Designing a minibinder against a DUF6088 family protein from Selenomonas

A tryptophan on a strand is the landmark of this site on the target, a DUF6088 family protein from Selenomonas. Much of the surrounding surface consists of loops carrying hydrophobic, polar and acidic side chains. The binder is a three-helix minibinder of 68 residues.

Target sequence: MGTVGKSLERLAAAGKIRRVMRGVYDRPRYSELLQEYEAPSPVGIAEALARNYHWTIVPSGQIVLNQLGLSTQVPAAWTFVSDGPYKSYQMGGITLRFKHSTNKNISGMSLKSAMVIRALKELGQDEVQEDVIAKLRSQLTHDEKQRLYCESQRATAWMRPVIKKICEE

Starting binder sequence: QPRPSIAAYRNVLRIHLRQPDARVALRLVERLERSFLRAFPGDRSRPFRRLARSFRRAKRKLRELIAQ

The two are predicted to dock like this:
């Protein structure tokens, strides 16, 4: 454990951060909406793991649908596609699962753009109707729509007209 | 399939609270709350009661934001 690791241990001992697992720390944040300090976020921990191991990750499965406001279904595991190896971690009552993707167009793409593409892939063409398009349109800022349009030119053929509609208006 | 844990429900609630549109967030929170109550019928445990309170607080705050 190097100089950075010893500094993190000192901060944890002082109560400034908390250790979630070996090498992964979380800074407690107060939620104004819940009027409480938040437990470690599964997505935040997955991002910390990705930084530690130099992985590029994108939420997938049910959690990407939840994050984009397309579903409220509670997942059994918190799944991410990754350019790293297949790995699973336990974090309280939460399983984090990293799936290696051999078909990775996530490199060089903004996180929001990659999430939209993963959400479309999770739903499949038949489930992507005008209501889904409207929801995704409302999830993106103007700048995010501009980036999605530019970054998705090589997306699967059925997705391209859908993305164009998402990025309009 | 195993029932999702109370911790899993709390974390989906936190995802919904990040919605930029408070009306969308409120609709999602209300649907999640109904699912939570159905999944844990008769539960009186401290984790259950704490999450139930979190739902009430979230809905109150979202309604306040919508009313502005």
């Amino acid at each position: 454990m190097g100089t950075v690791g010893k500094s993190l241990e000192r901060l944890a001992a002082a109560g400034k951060i908390r250790r979630v697992m070996r090498g992964v720390y979380d800074r407690p944040r107060y939620s104004e909406l819940l009027q409480e300090y938040e437990a470690p976020s599964p997505v935040g921990i997955a991002e910390a793991l990705a930084r530690n191991y130099h992985w590029t990750i994108v939420p997938s499965g049910q959690i990407v649908l939840n994050q984009l406001g397309l579903s409220t279904q509670v997942p059994a595991a918190w799944t991410f596609v990754s350019d790293g190896p297949y790995k699973s971690y336990q974090m309280g009552g939460i399983t984090l699962r990293f799936k290696h993707s051999t078909n990775k167009n996530i490199s060089g793409m903004s996180l929001k753009s990659a999430m939209v593409i993963r959400a479309l892939k999770e739903l499949g063409q038949d489930e992507v109707q005008e209501d889904v398009i409207a929801k995704l349109r409302s999830q993106l800022t103007h700048d995010e729509k501009q980036r999605l349009y530019c970054e998705s030119q090589r997306a699967t053929a059925w997705m391209r007209p859908v993305i164009k509609k998402i990025c309009e208006e | 399939q195993p029932r999702p844990s109370i911790a899993a429900y709390r974390n989906v609630l936190r995802i919904h609270l990040r919605q930029p549109d408070a009306r969308v967030a409120l609709r999602l929170v209300e649907r999640l709350e109904r699912s939570f109550l159905r999944a844990f019928p008769g539960d009186r445990s401290r984790p259950f009661r704490r999450l139930a309170r979190s739902f009430r607080r979230a809905k109150r705050k979202l309604r306040e934001l919508i009313a502005q």

All structures and binding effects here are computed predictions, and experiments might show something different. Each trial makes a replacement in the parent, the best design so far, and is judged against it.

What does tyrosine do in place of Arg14, in the binder's first helix? It is expected to hurt. The arginine forms a salt bridge with target Glu38 and a hydrogen bond to the backbone of Ala39. Tyrosine loses these bonds, though it touches target Leu34, Glu38 and Ala39 and hydrogen-bonds to Glu36. A neutral ring probably suits this acidic loop less well than a positive charge.

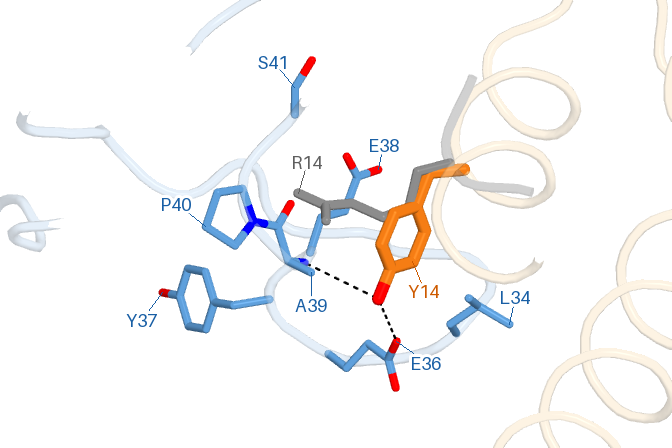
Tyrosine (orange) in place of binder Arg14 (gray), with target residues in blue, including Leu34, Glu36, Glu38 and Ala39. Each close-up shows one of several predicted models, with close polar atoms joined by dashes; the text counts only contacts that most of the models share.

How does glutamine fare in place of Asn11, on the same helix? Predicted binding is about the same, so the parent stays. Both amides rest against target Pro42 and Trp78. The longer glutamine adds a hydrogen bond to the backbone of target Pro40, with no evident benefit.

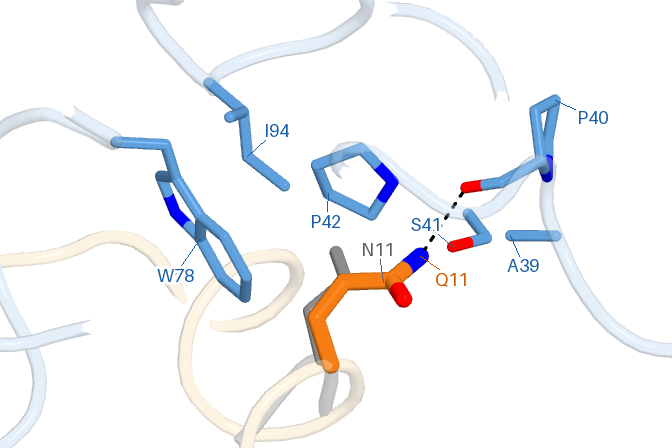
Glutamine in place of binder Asn11, with target Pro40, Pro42 and Trp78.

What about lysine in place of Arg57, in the binder's third helix? Little change is expected, and the arginine is kept. Lysine preserves the positive charge and the hydrogen bond to the backbone of target Leu34, while also leaning against that residue. Either long, basic side chain seems able to do this job.

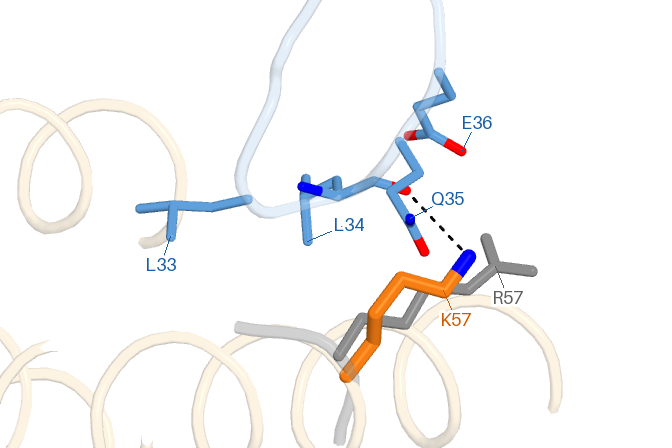
Lysine in place of binder Arg57, with target Leu33, Leu34 and Gln35.

What follows from threonine in place of Ser5, in the binder's opening loop? The predicted effect is neutral, and the parent is unchanged. Serine hydrogen-bonds to the backbone of target Gly93, whereas threonine has no lasting contact with the target. That bond appears to contribute little.

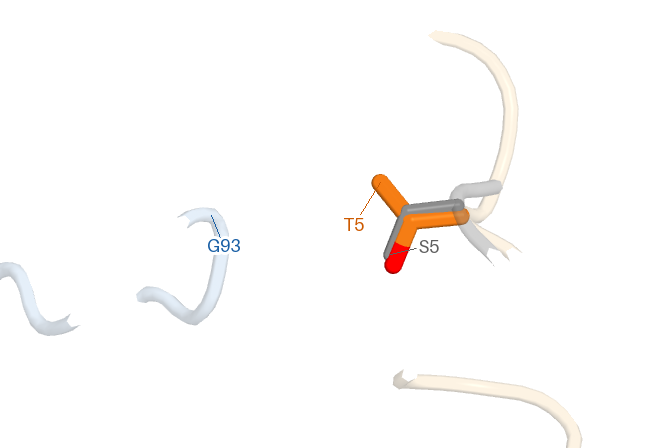
Threonine in place of binder Ser5, with target Gly93.

What happens with tryptophan in place of Val12, in the binder's first helix? This is expected to hurt badly. Valine sits against target Val74 and Trp78, and tryptophan extends that reach to Ile63, Asn66 and Pro75. However, binder Ile15 loses target Asn66 and Trp78, and binder His16 no longer rests against target Thr72. The bulky ring may wedge its neighbours away from the surface.

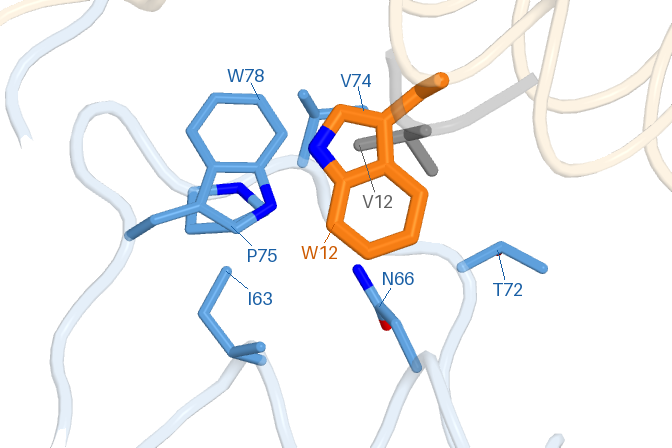
Tryptophan in place of binder Val12, with target Ile63, Asn66, Val74, Pro75 and Trp78.

And tryptophan in place of the binder's Asn11? The replacement is expected to hurt. It keeps the contacts with target Pro42 and Trp78 and spreads onto Ala39, Pro40, Ser41 and Ile94, while binder Arg14 loses touch with target Ser41. Since glutamine is tolerated here, the trouble may be the ring's much greater bulk beside that arginine.

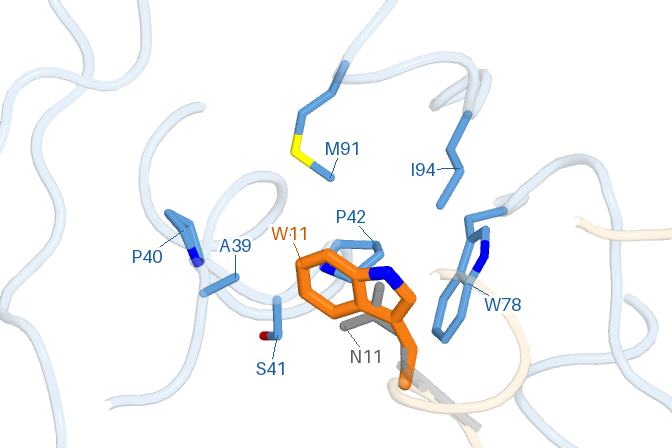
Tryptophan in place of binder Asn11, with target Ser41, Pro42, Trp78 and Ile94.

How does the binder respond to valine in place of Ser5? No real difference is expected, so serine remains. Like threonine, valine gives up the hydrogen bond to target Gly93 and finds no stable partner, again suggesting that the interface depends little on this side chain.

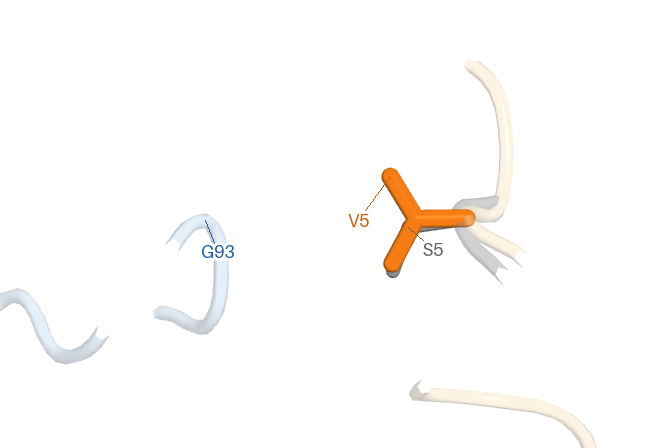
Valine in place of binder Ser5, with target Gly93.

What comes of leucine in place of Ala58, in the binder's third helix? Leucine is expected to hurt. Alanine only grazes target Leu33 and Leu34, while the larger side chain presses against both. Such a hydrophobic match looks reasonable, and the contacts do not explain the result.

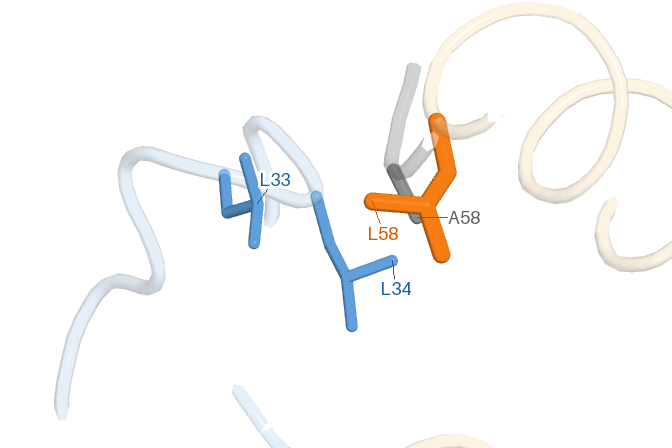
Leucine in place of binder Ala58, with target Leu33 and Leu34.

What is the effect of threonine in place of Ile15, in the binder's first helix? It is expected to hurt binding. Isoleucine lies against target Asn66, Gln67 and Trp78, and the smaller, more polar threonine retains only Gln67. The lost contacts need not be the cause, however, since the replacement also brings in a hydroxyl group and shifts contacts elsewhere.

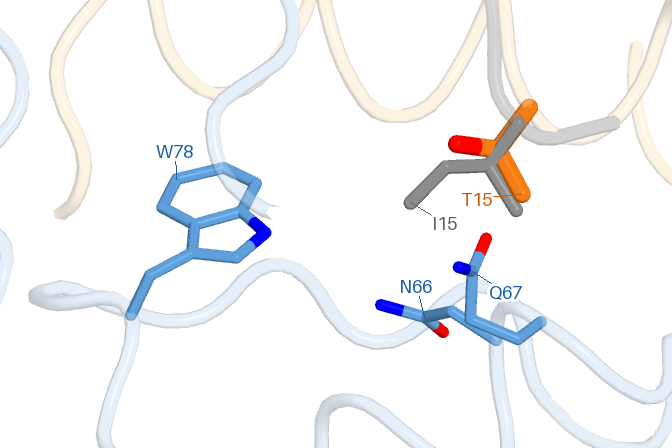
Threonine in place of binder Ile15, with target Asn66, Gln67 and Trp78.

What about glycine in place of the same Ile15? Predicted binding hardly moves, and the parent keeps isoleucine. Glycine holds none of the old contacts, while binder Pro4 gains target Pro75 and Ala76, and binder Ala7 meets target Gly93. A shift in seating may compensate, but the contacts do not settle why glycine is tolerated when threonine is not.

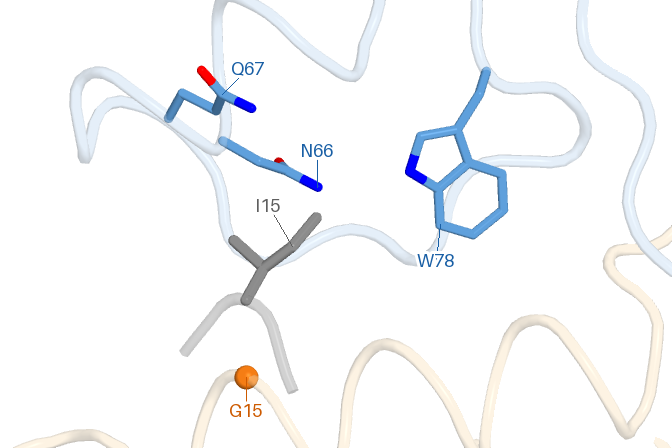
Glycine in place of binder Ile15, with target Asn66, Gln67 and Trp78.

How does valine do in place of Ala8, early in the binder's first helix? It is expected to hurt a great deal. Alanine lightly brushes target Val74, Pro75, Trp78 and Ile94. Valine bears more firmly on Pro75 and Trp78, but binder Val12 slips off target Val74, and binder His16 stops resting on target Thr72. The helix may need a very small residue here to sit close.

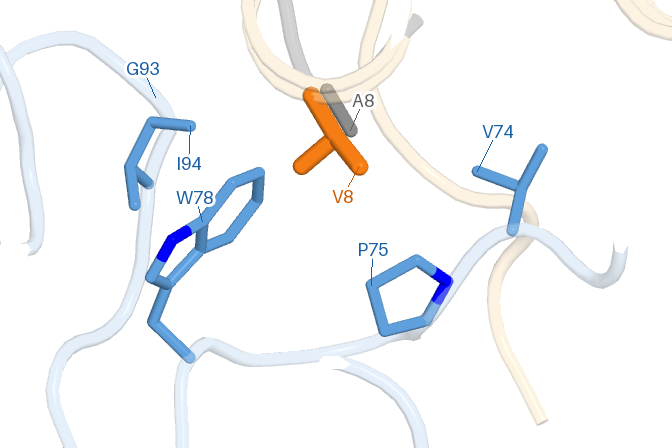
Valine in place of binder Ala8, with target Val74, Pro75, Trp78 and Ile94.

What does arginine do in place of Ser35, in the binder's second helix? It is expected to help, and this design becomes the parent. Serine has no lasting contact with the target, whereas arginine hydrogen-bonds to target Thr72 and lies along Thr72 and Gln73. Binder Leu28 also meets target Gly69. Arginine's length and hydrogen-bond donors probably let the second helix engage this polar stretch of loop.

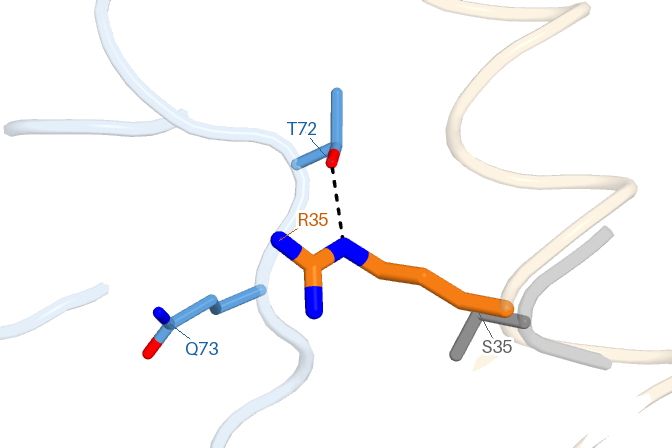
Arginine in place of binder Ser35, with target Thr72 and Gln73.

How does tyrosine in place of Arg14 fare in this new parent? Once more, it is expected to hurt. This time tyrosine keeps the hydrogen bond to the backbone of target Ala39 and adds one to Glu36, yet the salt bridge with Glu38 is still lost. That points to the missing charge as the likely cost.

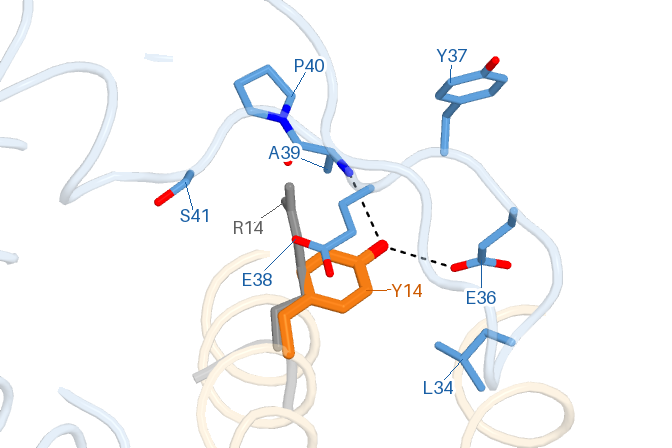
Tyrosine in place of binder Arg14, with target Leu34, Glu36, Glu38 and Ala39.

What happens with leucine in place of the binder's Ala8? This replacement is expected to hurt severely. Alanine's glancing contacts give way to firmer ones with target Trp78 and Ile94, and nothing is lost elsewhere to explain the drop. Leucine suits helices better than valine does, so their shared penalty more plausibly reflects size.

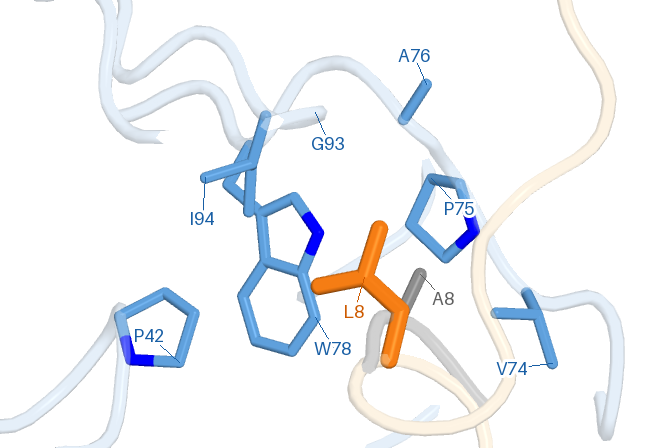
Leucine in place of binder Ala8, with target Val74, Pro75, Trp78 and Ile94.

And leucine in place of the binder's Arg14? That is expected to hurt as well. Leucine still touches target Glu38, but it has no salt bridge, no hydrogen bond to Ala39 and no contact with Ser41. As with tyrosine, an uncharged side chain seems a poor partner for the glutamate.

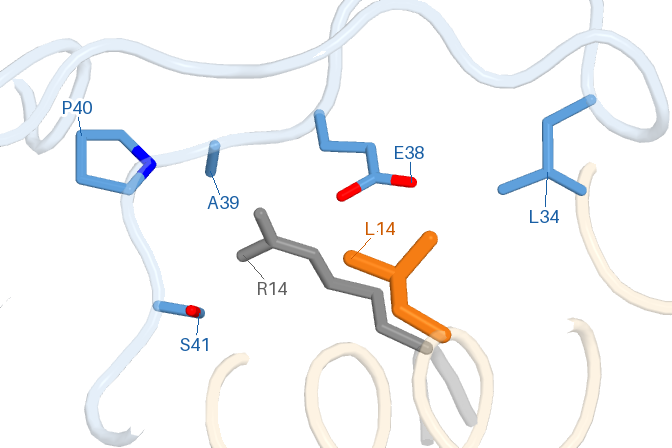
Leucine in place of binder Arg14, with target Glu38, Ala39 and Ser41.

What follows from alanine in place of Tyr9, in the binder's first helix? Alanine is expected to hurt. The tyrosine lies against target Val74, which a methyl group can scarcely reach. No other contact changes, so reduced cover for that hydrophobic residue is the likely reason.

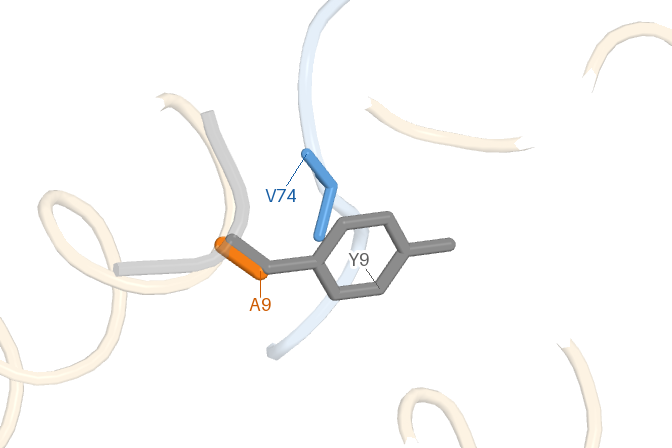
Alanine in place of binder Tyr9, with target Val74.

What comes of tyrosine in place of Leu17, further along that helix? It is expected to hurt greatly. Leucine nestles against target Leu33 and Leu34, while tyrosine holds only Leu33. Other contacts rearrange too, with binder Arg14, Ile15 and Leu28 losing target Ser41, Trp78 and Thr72, respectively. The longer, rigid side chain may fit the leucine pair poorly and shift the binder.

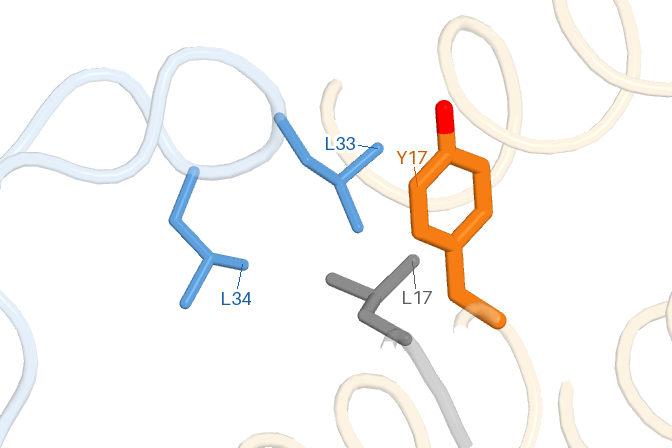
Tyrosine in place of binder Leu17, with target Leu33 and Leu34.

How does phenylalanine fare in place of His16, also in the binder's first helix? The replacement is expected to help and is carried forward. In the parent, histidine rests on target Thr72 without the hydrogen bond it makes in the starting design. Phenylalanine keeps that contact and also reaches target Asn66, although binder Leu28 loses Thr72. A slightly larger, nonpolar ring probably fills this space better.

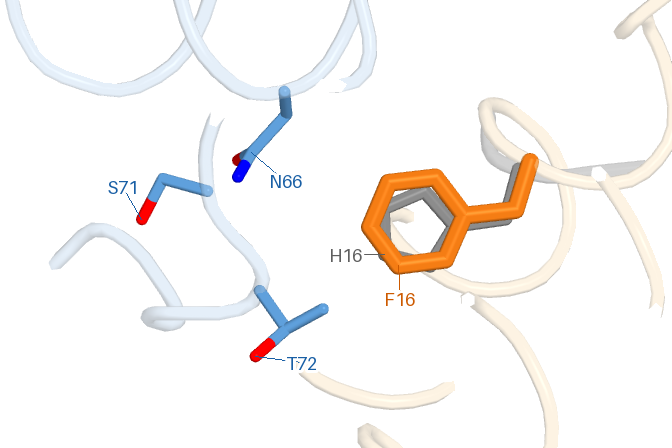
Phenylalanine in place of binder His16, with target Asn66, Ser71 and Thr72.

Which design is best overall? It is the one with arginine in place of Ser35 and phenylalanine in place of His16, and its predicted binding is far better than that of the starting design.

Final binder sequence: QPRPSIAAYRNVLRIFLRQPDARVALRLVERLERRFLRAFPGDRSRPFRRLARSFRRAKRKLRELIAQ

Its interface is modelled with confidence. The first helix supplies most of it, the second meets the target loop around Thr72, and the third meets the loop around Leu33. Binder Arg10 and Arg50 also form salt bridges with target Glu36, though no trial tests them.

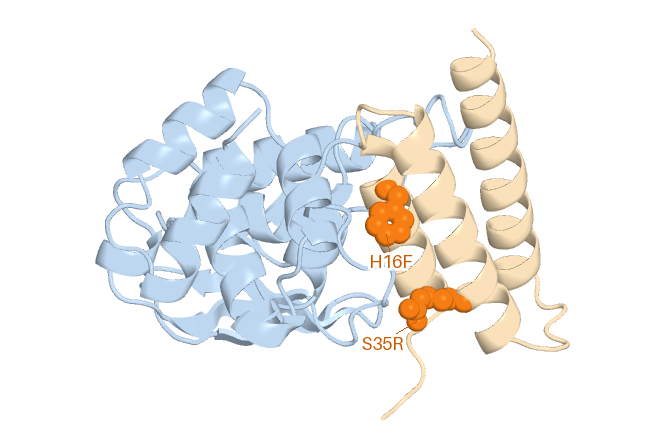
The whole final complex, with the target in pale blue, the binder in pale orange, and binder Phe16 and Arg35 as orange spheres.

What does this target want from a binder? Along the binder's first helix, the predictions favor alanine at position 8 and compact valine at 12, facing the target patch around Val74, Pro75 and Trp78, and a large side chain such as tyrosine at 9 to cover Val74. They favor an amide at 11, arginine at 14 to pair with target Glu38, phenylalanine at 16 against target Asn66 and Thr72, and leucine at 17 against target Leu33 and Leu34. On the second helix, they favor arginine at 35 to reach target Thr72 and Gln73.

The predictions leave some freedom at binder position 5, accept lysine or arginine at 57, and tolerate glycine in place of isoleucine at 15, though not threonine. They disfavor losing the charge at 14, tryptophan at 11 and leucine at 58. Above all, they warn against added bulk at 8, 12 and 17, even where it brings new contacts.